# Reading an antibody interface on a RelE/ParE toxin

The target is a RelE/ParE family toxin from a type II toxin-antitoxin system in a Hyphomicrobiales bacterium. The site is a helical face and its neighboring loops.

Target: MKVVLHPGVRSDLESILEWLASERPAAIEPLLRHIDEAIARLSAWPGVAPPVEFGSDIRVVALTRHPYRIFYRVARDAIQILHIRHTSRAPWEGGR

Starting antibody variable domains: VH: QVQLQESGPGLVKPSETLSLTCTVSGGISDSLATAYGWIRQPPGKGLEWIGSIFADGITQYNPSLKSRVTISVDTSKNQFSLKMNSMTAADTAVYYCARENLPPNFLLPEEEDDDRIYWGQGTLVTVSS VL: QSALTQPPSVSGAPGQRVAISCTGSSANIGAGNYVHWYQQLPRTAPKLLIYGNTNRPSGVPDRFSGSQSGTSASLVITGLQPEDEADYFCQSRDNDERRIVFGTGTKVTVL

The predicted pose of the binder on its target:
């Protein structure tokens, strides 16, 4: 299926990469590669991850080697990647 | 470089369960983009995908076979396996294991990769009394 | 519907050009899913010939080329050689059935 990266992904990645460039620059390329691999899997098998909550059209996949999750939606002919967020901090969304 | 080797019985009785193992030289990759699959080919006929598995145990099955197929992976033994229940003469085929690398090219530049898809040598499984 | 359609056979003399079609649907090739091509010599495992519609792995001669348009793909062999006599099949992914699908296969005969 086609993959569409939502503008929120760019914003999320800019924030993550700014922090890593300061704190753990060697983790940048492995993280980007792991995200690319996850998106490739979702493009081939879009329905493998659970929805964020019952009845939601938004699905979440956790990265196995990094403390991040990918939020996505399966549209008619495309996978829309919505956000990439850190897993272990305050609740995601809107600064909670 | 990467080599895949099927192992298991060449003869299975009707109604019994087929059990095959594929050993992957160099090990099972934990890349999210690497899938391991089973494909079969009846003599003189075409290819049929049975199912695929990733190192984390996520599976996808051919819907027409799903009710009687289980694929599993053991990363510590560098192996993945196929079990197929209720075998009949129609299941007589060469069974192949395979490895596929999906192209990860959304954030990073796509690179050419000669190791895109590898097939094992295949093993003939005959269902006969 | 679960298989990609290929002609059963094609033939050509050495040095000639042959083309093999792979016809799918809007659920597979027409959805933008990649097409891969395999060569299968008698009594051997399939060998990857073309991946991602057009790409040749190392060791595959440039006389083999792939293309995709609409709901169909094509494999072209130029400069046909006796060792090209084999079965050829395409492969893609079907979004509606959520499965990998193979072509019906084409036997290439070198005259």
């Amino acid at each position: 299926m086609k993959v569409v990266l939502h503008p929120g992904v760019r914003s999320d990645l800019e924030s993550i990469l700014e922090w890593l460039a300061s704190e753990r620059p060697a983790a940048i390329e492995p993280l980007l590669r792991h995200i690319d691999e996850a998106i490739a899997r979702l493009s081939a098998w879009p329905g493998v991850a659970p929805p964020v909550e019952f009845g939601s059209d938004i699905r979440v996949v956790a990265l196995t080697r990094h403390p991040y999750r990918i939020f996505y939606r399966v549209a008619r002919d495309a996978i829309q990647i919505l956000h990439i967020r850190h897993t272990s901090r305050a609740p995601w969304e809107g600064g909670r | 470089q990467v080599q895949l080797q099927e192992s298991g019985p060449g003869l299975v009785k009707p109604s019994e369960t087929l059990s095959l193992t594929c050993t992957v030289s160099g090990g099972i990759s934990d890349s999210l983009a690497t899938a391991y699959g089973w494909i079969r080919q009846p003599p003189g006929k075409g290819l049929e995908w049975i199912g695929s598995i990733f190192a984390d145990g996520i599976t996808q099955y051919n819907p027409s076979l799903k009710s009687r197929v289980t694929i599993s992976v053991d990363t510590s033994k560098n192996q993945f396996s196929l079990k197929m229940n209720s075998m009949t003469a129609a299941d007589t085929a060469v069974y192949y294991c395979a490895r596929e690398n999906l192209p990860p090219n959304f954030l990073l530049p796509e690179e050419e990769d000669d190791d895109r898809i590898y097939w094992g040598q295949g093993t003939l499984v005959t269902v006969s009394s | 519907q679960s298989a990609l359609t290929q002609p059963p056979s094609v033939s050509g003399a050495p040095g000639q050009r042959v083309a093999i079609s792979c016809t799918g649907s809007s659920a597979n090739i027409g959805a933008g899913n990649y097409v891969h091509w395999y060569q299968q010599l008698p009594r051997t495992a399939p060998k990857l010939l073309i991946y991602g519609n057009t790409n040749r792995p190392s060791g595959v001669p440039d006389r083999f080329s792939g293309s995709q348009s609409g709901t169909s793909a094509s494999l072209v062999i130029t400069g046909l050689q006796p060792e090209d006599e084999a079965d050829y099949f395409c492969q893609s992914r079907d979004n509606d059935e959520r499965r990998i699908v193979f072509g019906t296969g084409t036997k290439v005969t070198v005259l």

All structures and binding effects here are computed, not measured. Numbering runs sequentially along each chain. H1–H3 and L1–L3 are the heavy-chain and light-chain binding loops. Each trial alters the best design so far, called the parent sequence.

## Isoleucine in place of heavy-chain Phe54, tyrosine in place of Pro104

True or false: these changes barely affect binding.

Prediction: False; binding deteriorates sharply. In the parent sequence, Phe54 (H2) rests against target Arg41 and Trp45, and Pro104 (H3) against Asp36 and Glu37. The variant has no reliable pose. Losing a flat ring or crowding the helix could be responsible.

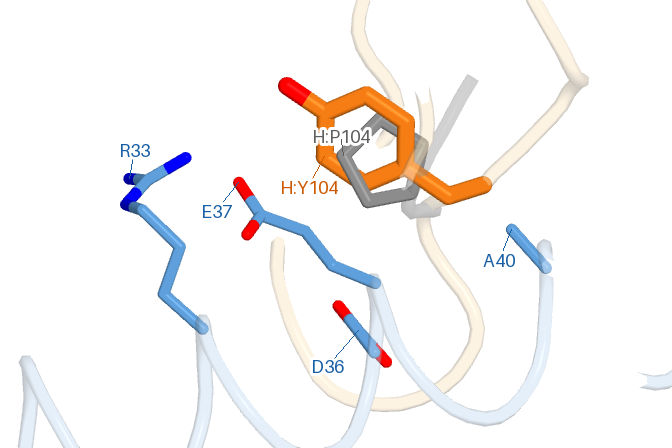
Tyrosine in place of heavy-chain Pro104 near target Asp36 and Glu37, with the old side chain gray, the new orange and the target blue. Here and below, any dashes link polar atoms that lie close in one sampled model; only those that persist from model to model count as bonds in the text.

## Valine in place of heavy-chain Phe106, tyrosine in place of Leu107

Can you tell me whether binding gets worse or better?

Prediction: Much worse, most likely. Both H3 positions keep their backbone hydrogen bonds to target Asp36, and Tyr107 adds target Leu32 to leucine's contacts with Leu13, Ile35 and Asp36. Valine, however, loses the ring's packing on Val3, Ile39 and Ala40, perhaps leaving that hydrophobic patch unfilled.

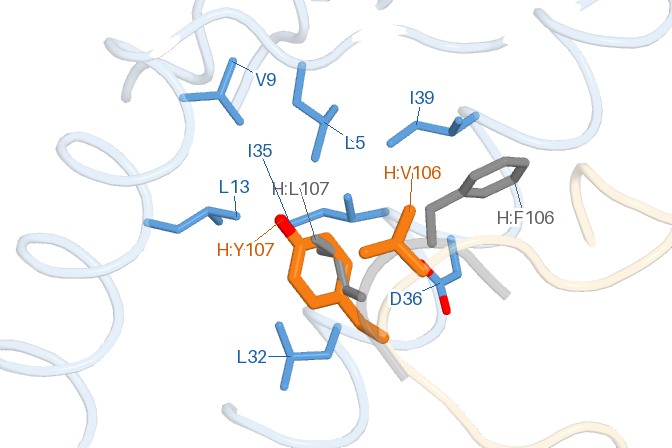
Heavy-chain Val106 and Tyr107 near target Leu13, Asp36 and Ile39.

## Asparagine in place of heavy-chain Asp30, tryptophan in place of Phe106

Does this pair compromise binding?

Prediction: Yes, it does. Neutral Asn30 (H1) gives up a salt bridge to target Arg65. Trp106 still reaches Val3 and Ile39 but loses Ala40 and the backbone bond to Asp36, suggesting that the larger ring fits awkwardly.

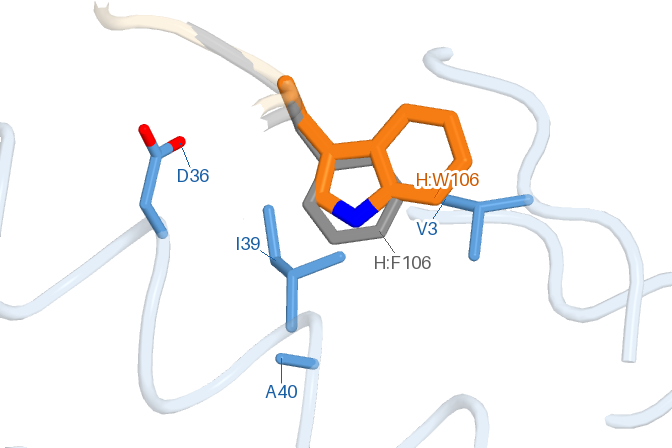
Tryptophan in place of heavy-chain Phe106 near target Val3 and Ile39.

## Valine in place of light-chain Ala31, glutamate in place of Arg98

Is this variant expected to strengthen or weaken binding?

Prediction: Strengthen it. Neither original residue touches the target steadily. Val31 (L1) now brushes target Met1, Arg76 and Asp77, while Glu98 (L3) grazes Trp45 and Gly47. Such faint contacts hardly explain the gain. Both changes enter the parent sequence.

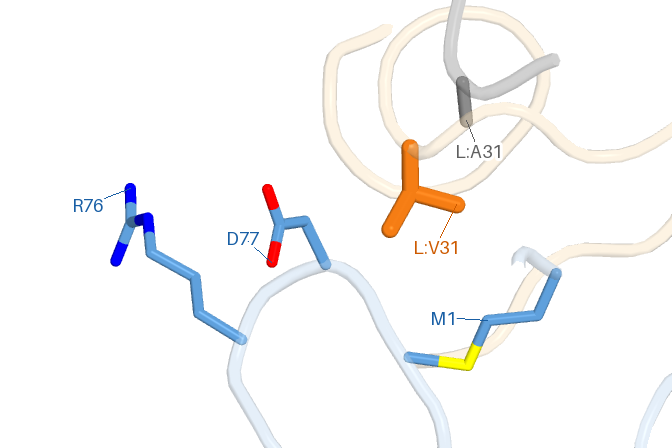
Valine in place of light-chain Ala31 near target Met1, Arg76 and Asp77.

## Methionine in place of heavy-chain Leu32, serine in place of Asp56, lysine in place of Leu107

Is binding impaired by these changes?

Prediction: Yes, severely, and no dependable pose emerges. Leu32 (H1) normally lies along target His34, Glu37, Ala38 and Arg41. Serine cannot reproduce the salt bridge from Asp56 (H2) to Arg41, and Lys107 brings charge to a hydrophobic spot. Any of the three could contribute.

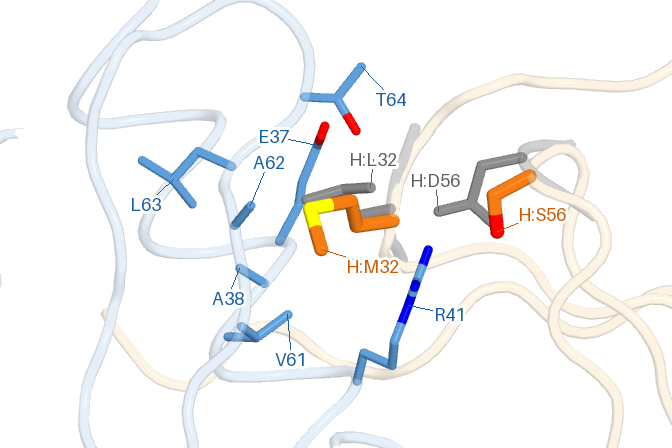
Heavy-chain Met32 and Ser56 near target Glu37, Ala38 and Arg41.

## Glutamate in place of heavy-chain Asp30, leucine in place of light-chain Val31

True or false: compared with the parent sequence, binding changes very little.

Prediction: True. Glu30 keeps the charge but loses the salt bridge, only skimming target Arg65, while Leu31 settles against Asp77. Either the bridge matters little or the effects cancel. Neither change is kept.

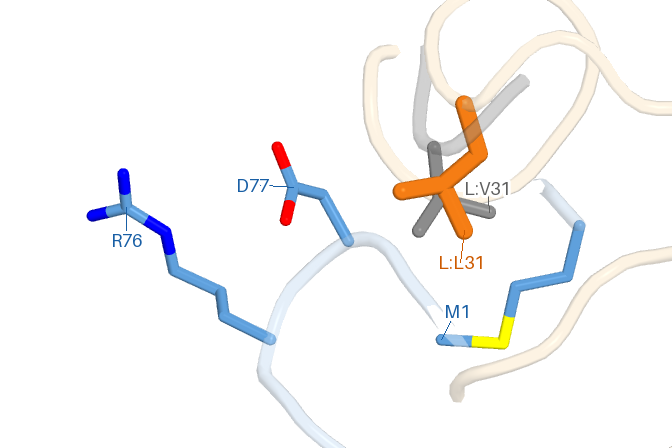
Leucine in place of light-chain Val31 near target Asp77.

## Alanine in place of heavy-chain Ser31, histidine in place of Leu107

Does binding get worse or better here?

Prediction: Far worse, most likely. Ala31 (H1) lacks the hydroxyl that bonds to target Glu37. His107 loses all steady contact, and neighboring H3 contacts rearrange. A polar ring probably suits the patch around target Leu13 and Ile35 poorly.

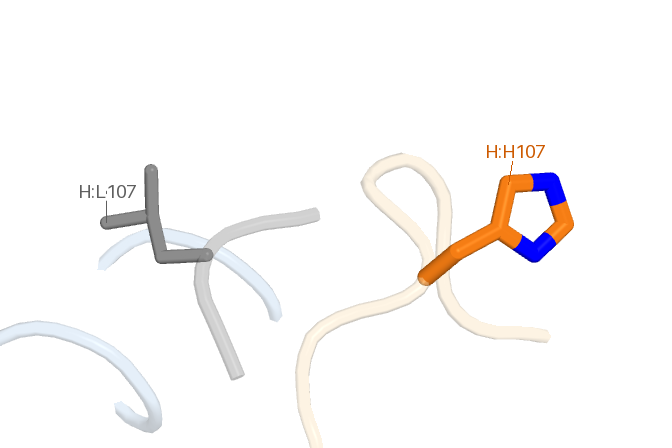
Histidine in place of heavy-chain Leu107, with the old binder laid onto the new pose and no target residue close enough to draw.

## Glutamine in place of heavy-chain Leu102, methionine in place of light-chain Arg99

Do these changes compromise binding?

Prediction: No, it matches the parent sequence, which stays. Gln102 (H3) covers target Ala40 and Ala44 as leucine does, so some polarity seems acceptable there. Met99 (L3) loses only a glancing contact with Trp45.

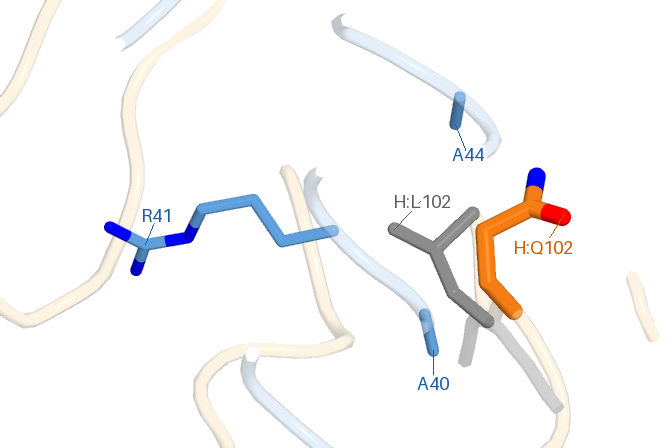
Glutamine in place of heavy-chain Leu102 near target Ala40 and Ala44.

## Phenylalanine in place of heavy-chain Gln60, tyrosine in place of Phe106

Should we expect stronger or weaker binding?

Prediction: Stronger. Phe60 (H2) retains glutamine's contact with target Trp45 and adds Val48, which heavy-chain Ile58 also engages. Tyr106 preserves phenylalanine's packing and backbone bond. Extra hydrophobic coverage plausibly helps, though neither change is tested alone. Both are carried forward.

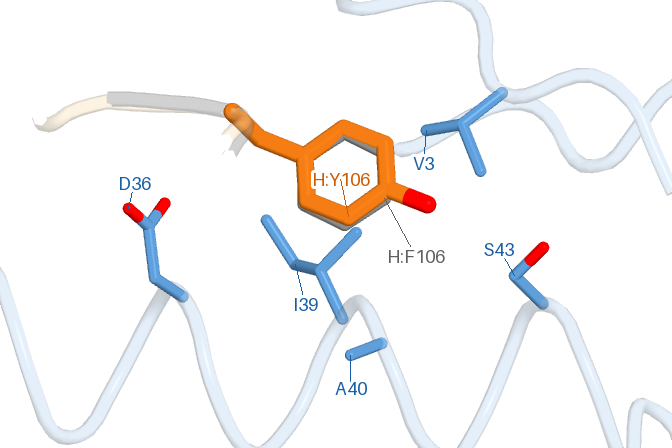
Tyrosine in place of heavy-chain Phe106 near target Val3, Asp36 and Ile39.

## Valine in place of heavy-chain Ile58, tryptophan in place of Leu102

Is binding impaired by this pair?

Prediction: No, it is preserved. Val58 (H2) trades target Val48 for Arg41. Trp102 loses Ala44 and scarcely meets Ala40, so its bulk appears to buy nothing. The parent sequence stands.

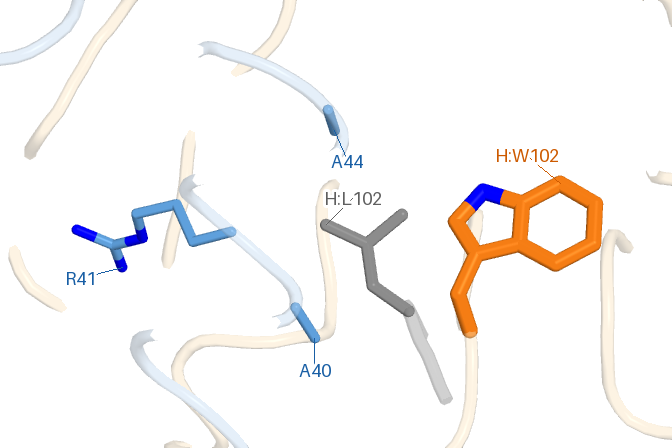
Tryptophan in place of heavy-chain Leu102 near target Ala40 and Ala44.

## Isoleucine in place of heavy-chain Leu102, lysine in place of light-chain Glu98

True or false: these changes make little difference to binding.

Prediction: True. Ile102 holds target Ala40 but releases Ala44. Lys98 grazes Trp45 and Gly47 just as glutamate does, suggesting that negative charge is not essential there. Neither is adopted.

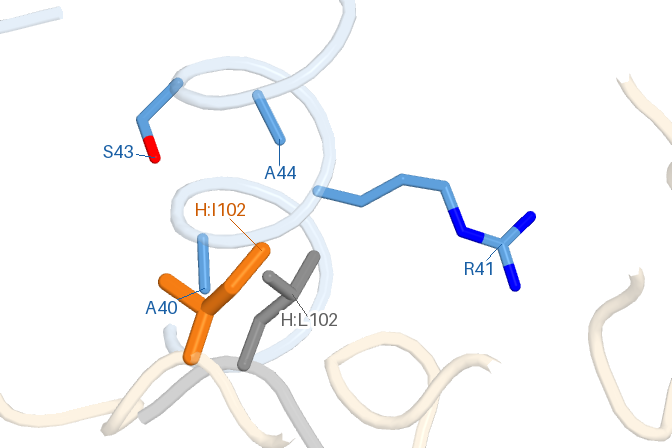
Isoleucine in place of heavy-chain Leu102 near target Ala40 and Ala44.

## Proline in place of heavy-chain Leu102, alanine in place of Pro104, arginine in place of light-chain Ile100

Can you tell whether binding gets worse or better?

Prediction: Better, most likely. Pro102 keeps only target Ala40, and Ala104 retains Asp36 and Glu37. Arg100 (L3) lies against Trp45 and adds a hydrogen bond to the backbone of Ala44, although hydrogen bonds to Glu37 and Met1 disappear elsewhere. The new bond may help, as may reshaping H3 by moving its proline. All three changes are kept.

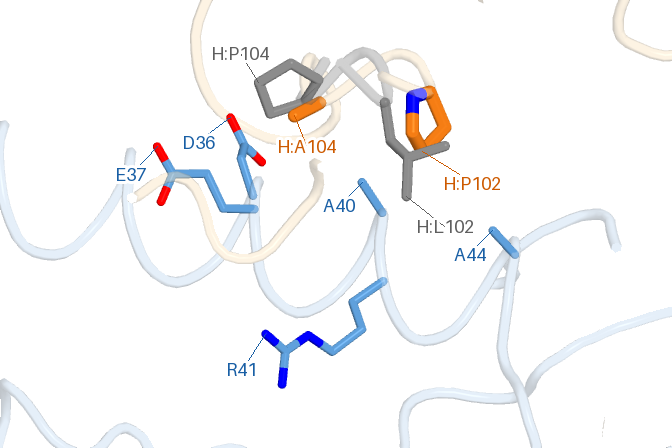
Heavy-chain Pro102 and Ala104 near target Asp36, Glu37 and Ala40.

## Serine in place of heavy-chain Asp30, threonine in place of Leu32, leucine in place of Phe54

Does this trio compromise binding?

Prediction: No, it matches the parent sequence. Ser30 abandons target Arg65, and Thr32 loses its packing but keeps a backbone bond to Arg41. Leu54 still covers Arg41 and Trp45, so a ring seems optional. New contacts with target Ala40 and Lys2 may offset the losses. Nothing is carried forward.

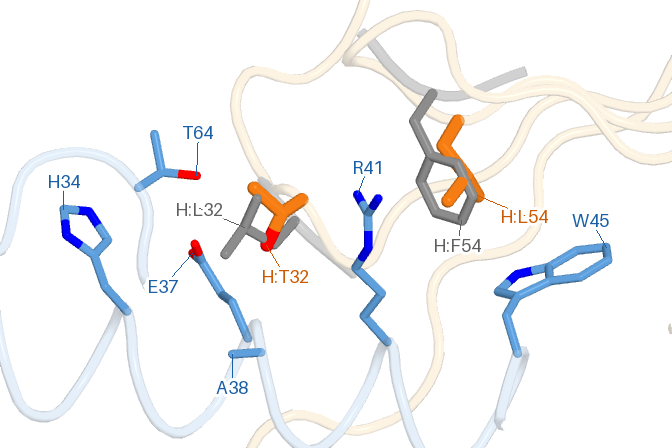
Heavy-chain Thr32 and Leu54 near target Glu37, Arg41 and Trp45.

## Leucine in place of heavy-chain Phe54, isoleucine in place of Leu107

Is this variant predicted to strengthen or weaken binding?

Prediction: Weaken it. Leu54 now reaches only target Trp45, and heavy-chain Leu32 also lets go of Arg41. Ile107 keeps leucine's contacts and adds target Leu32. Since the previous trial tolerates Leu54, isoleucine's different branching is a suspect, but the accompanying changes differ too.

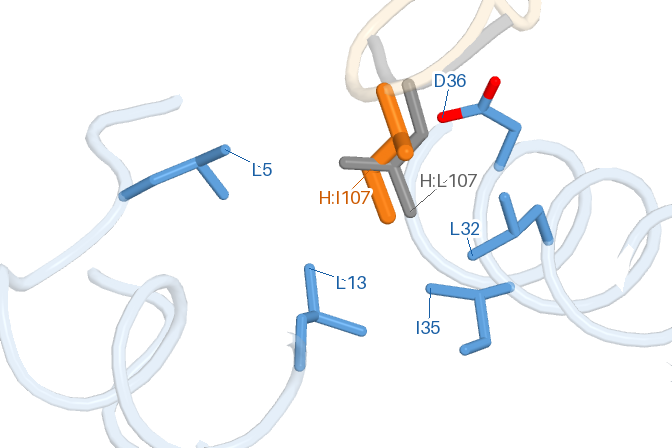
Isoleucine in place of heavy-chain Leu107 near target Leu13, Ile35 and Asp36.

## Asparagine in place of heavy-chain Phe54, arginine in place of Pro102

Is binding impaired here?

Prediction: Yes, badly, leaving no trustworthy pose. Small, polar asparagine is probably a poor cover for target Arg41 and Trp45. Position 102, beside Ala40, has accepted several uncharged residues, but arginine might be repelled by nearby Arg41.

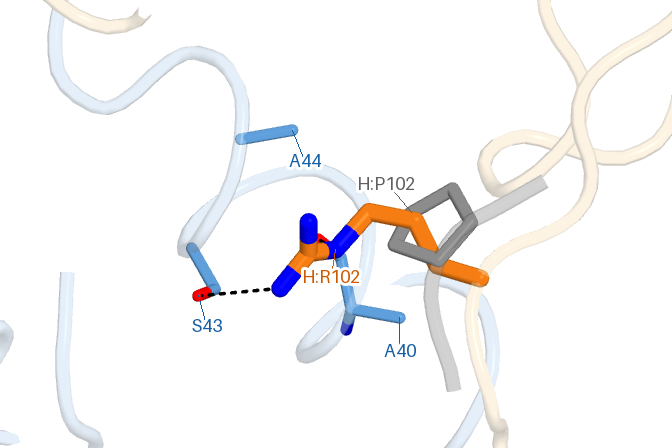
Arginine in place of heavy-chain Pro102 near target Ala40 and Ala44.

## Tryptophan in place of heavy-chain Pro103, asparagine in place of light-chain Arg93

True or false: binding hardly changes.

Prediction: False; it deteriorates greatly. Trp103 (H3), like proline, only brushes target Ala40. Asn93 (L3) exchanges packing on Pro46 for a hydrogen bond to the backbone of Ala44, while contacts with Trp45 and Asp77 slip elsewhere. These shifts do not readily explain so large a drop.

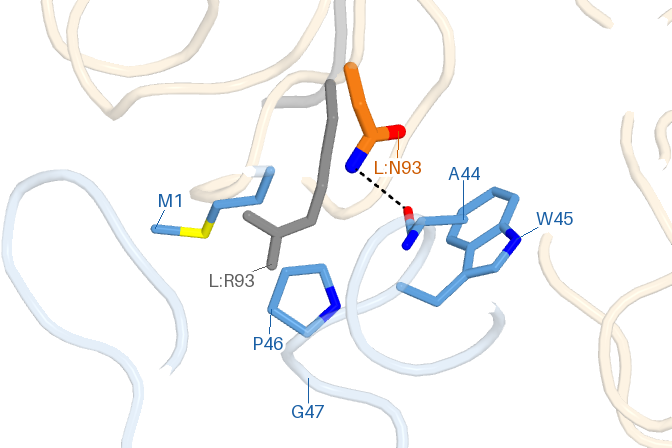
Asparagine in place of light-chain Arg93 near target Ala44 and Pro46.

## What the target wants

The best design carries heavy-chain Phe60, Pro102, Ala104 and Tyr106 with light-chain Val31, Glu98 and Arg100. It is predicted to bind far better than the start, with a confidently modelled interface.

Final design: VH: QVQLQESGPGLVKPSETLSLTCTVSGGISDSLATAYGWIRQPPGKGLEWIGSIFADGITFYNPSLKSRVTISVDTSKNQFSLKMNSMTAADTAVYYCARENPPANYLLPEEEDDDRIYWGQGTLVTVSS VL: QSALTQPPSVSGAPGQRVAISCTGSSANIGVGNYVHWYQQLPRTAPKLLIYGNTNRPSGVPDRFSGSQSGTSASLVITGLQPEDEADYFCQSRDNDEERRVFGTGTKVTVL

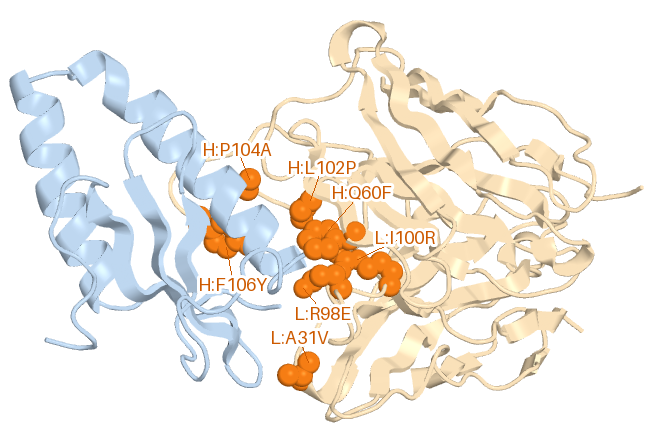
The final complex, with the target pale blue, the binder pale orange and side chains differing from the start as orange spheres.

Because changes come in groups, lessons about single positions are inferences. The predictions favor an H3 loop whose backbone at 106–108 bonds to target Asp36. Heavy-chain 106 suits phenylalanine or tyrosine over target Val3 and Ile39, and 107 suits leucine against Leu13 and Ile35. Every variant replacing that leucine fares worse.

Around target Trp45 and Val48, they favor phenylalanine at heavy-chain 60, phenylalanine or possibly leucine at 54, and light-chain Arg100 reaching the backbone of Ala44. Heavy-chain Asp56 supplies a partner for target Arg41, while heavy-chain 30 and light-chain 98 look more forgiving.

On the heavy chain, the predictions argue against valine or tryptophan at 106, polar or charged residues at 107, isoleucine or asparagine at 54, arginine at 102, and bulky rings at 103 or 104.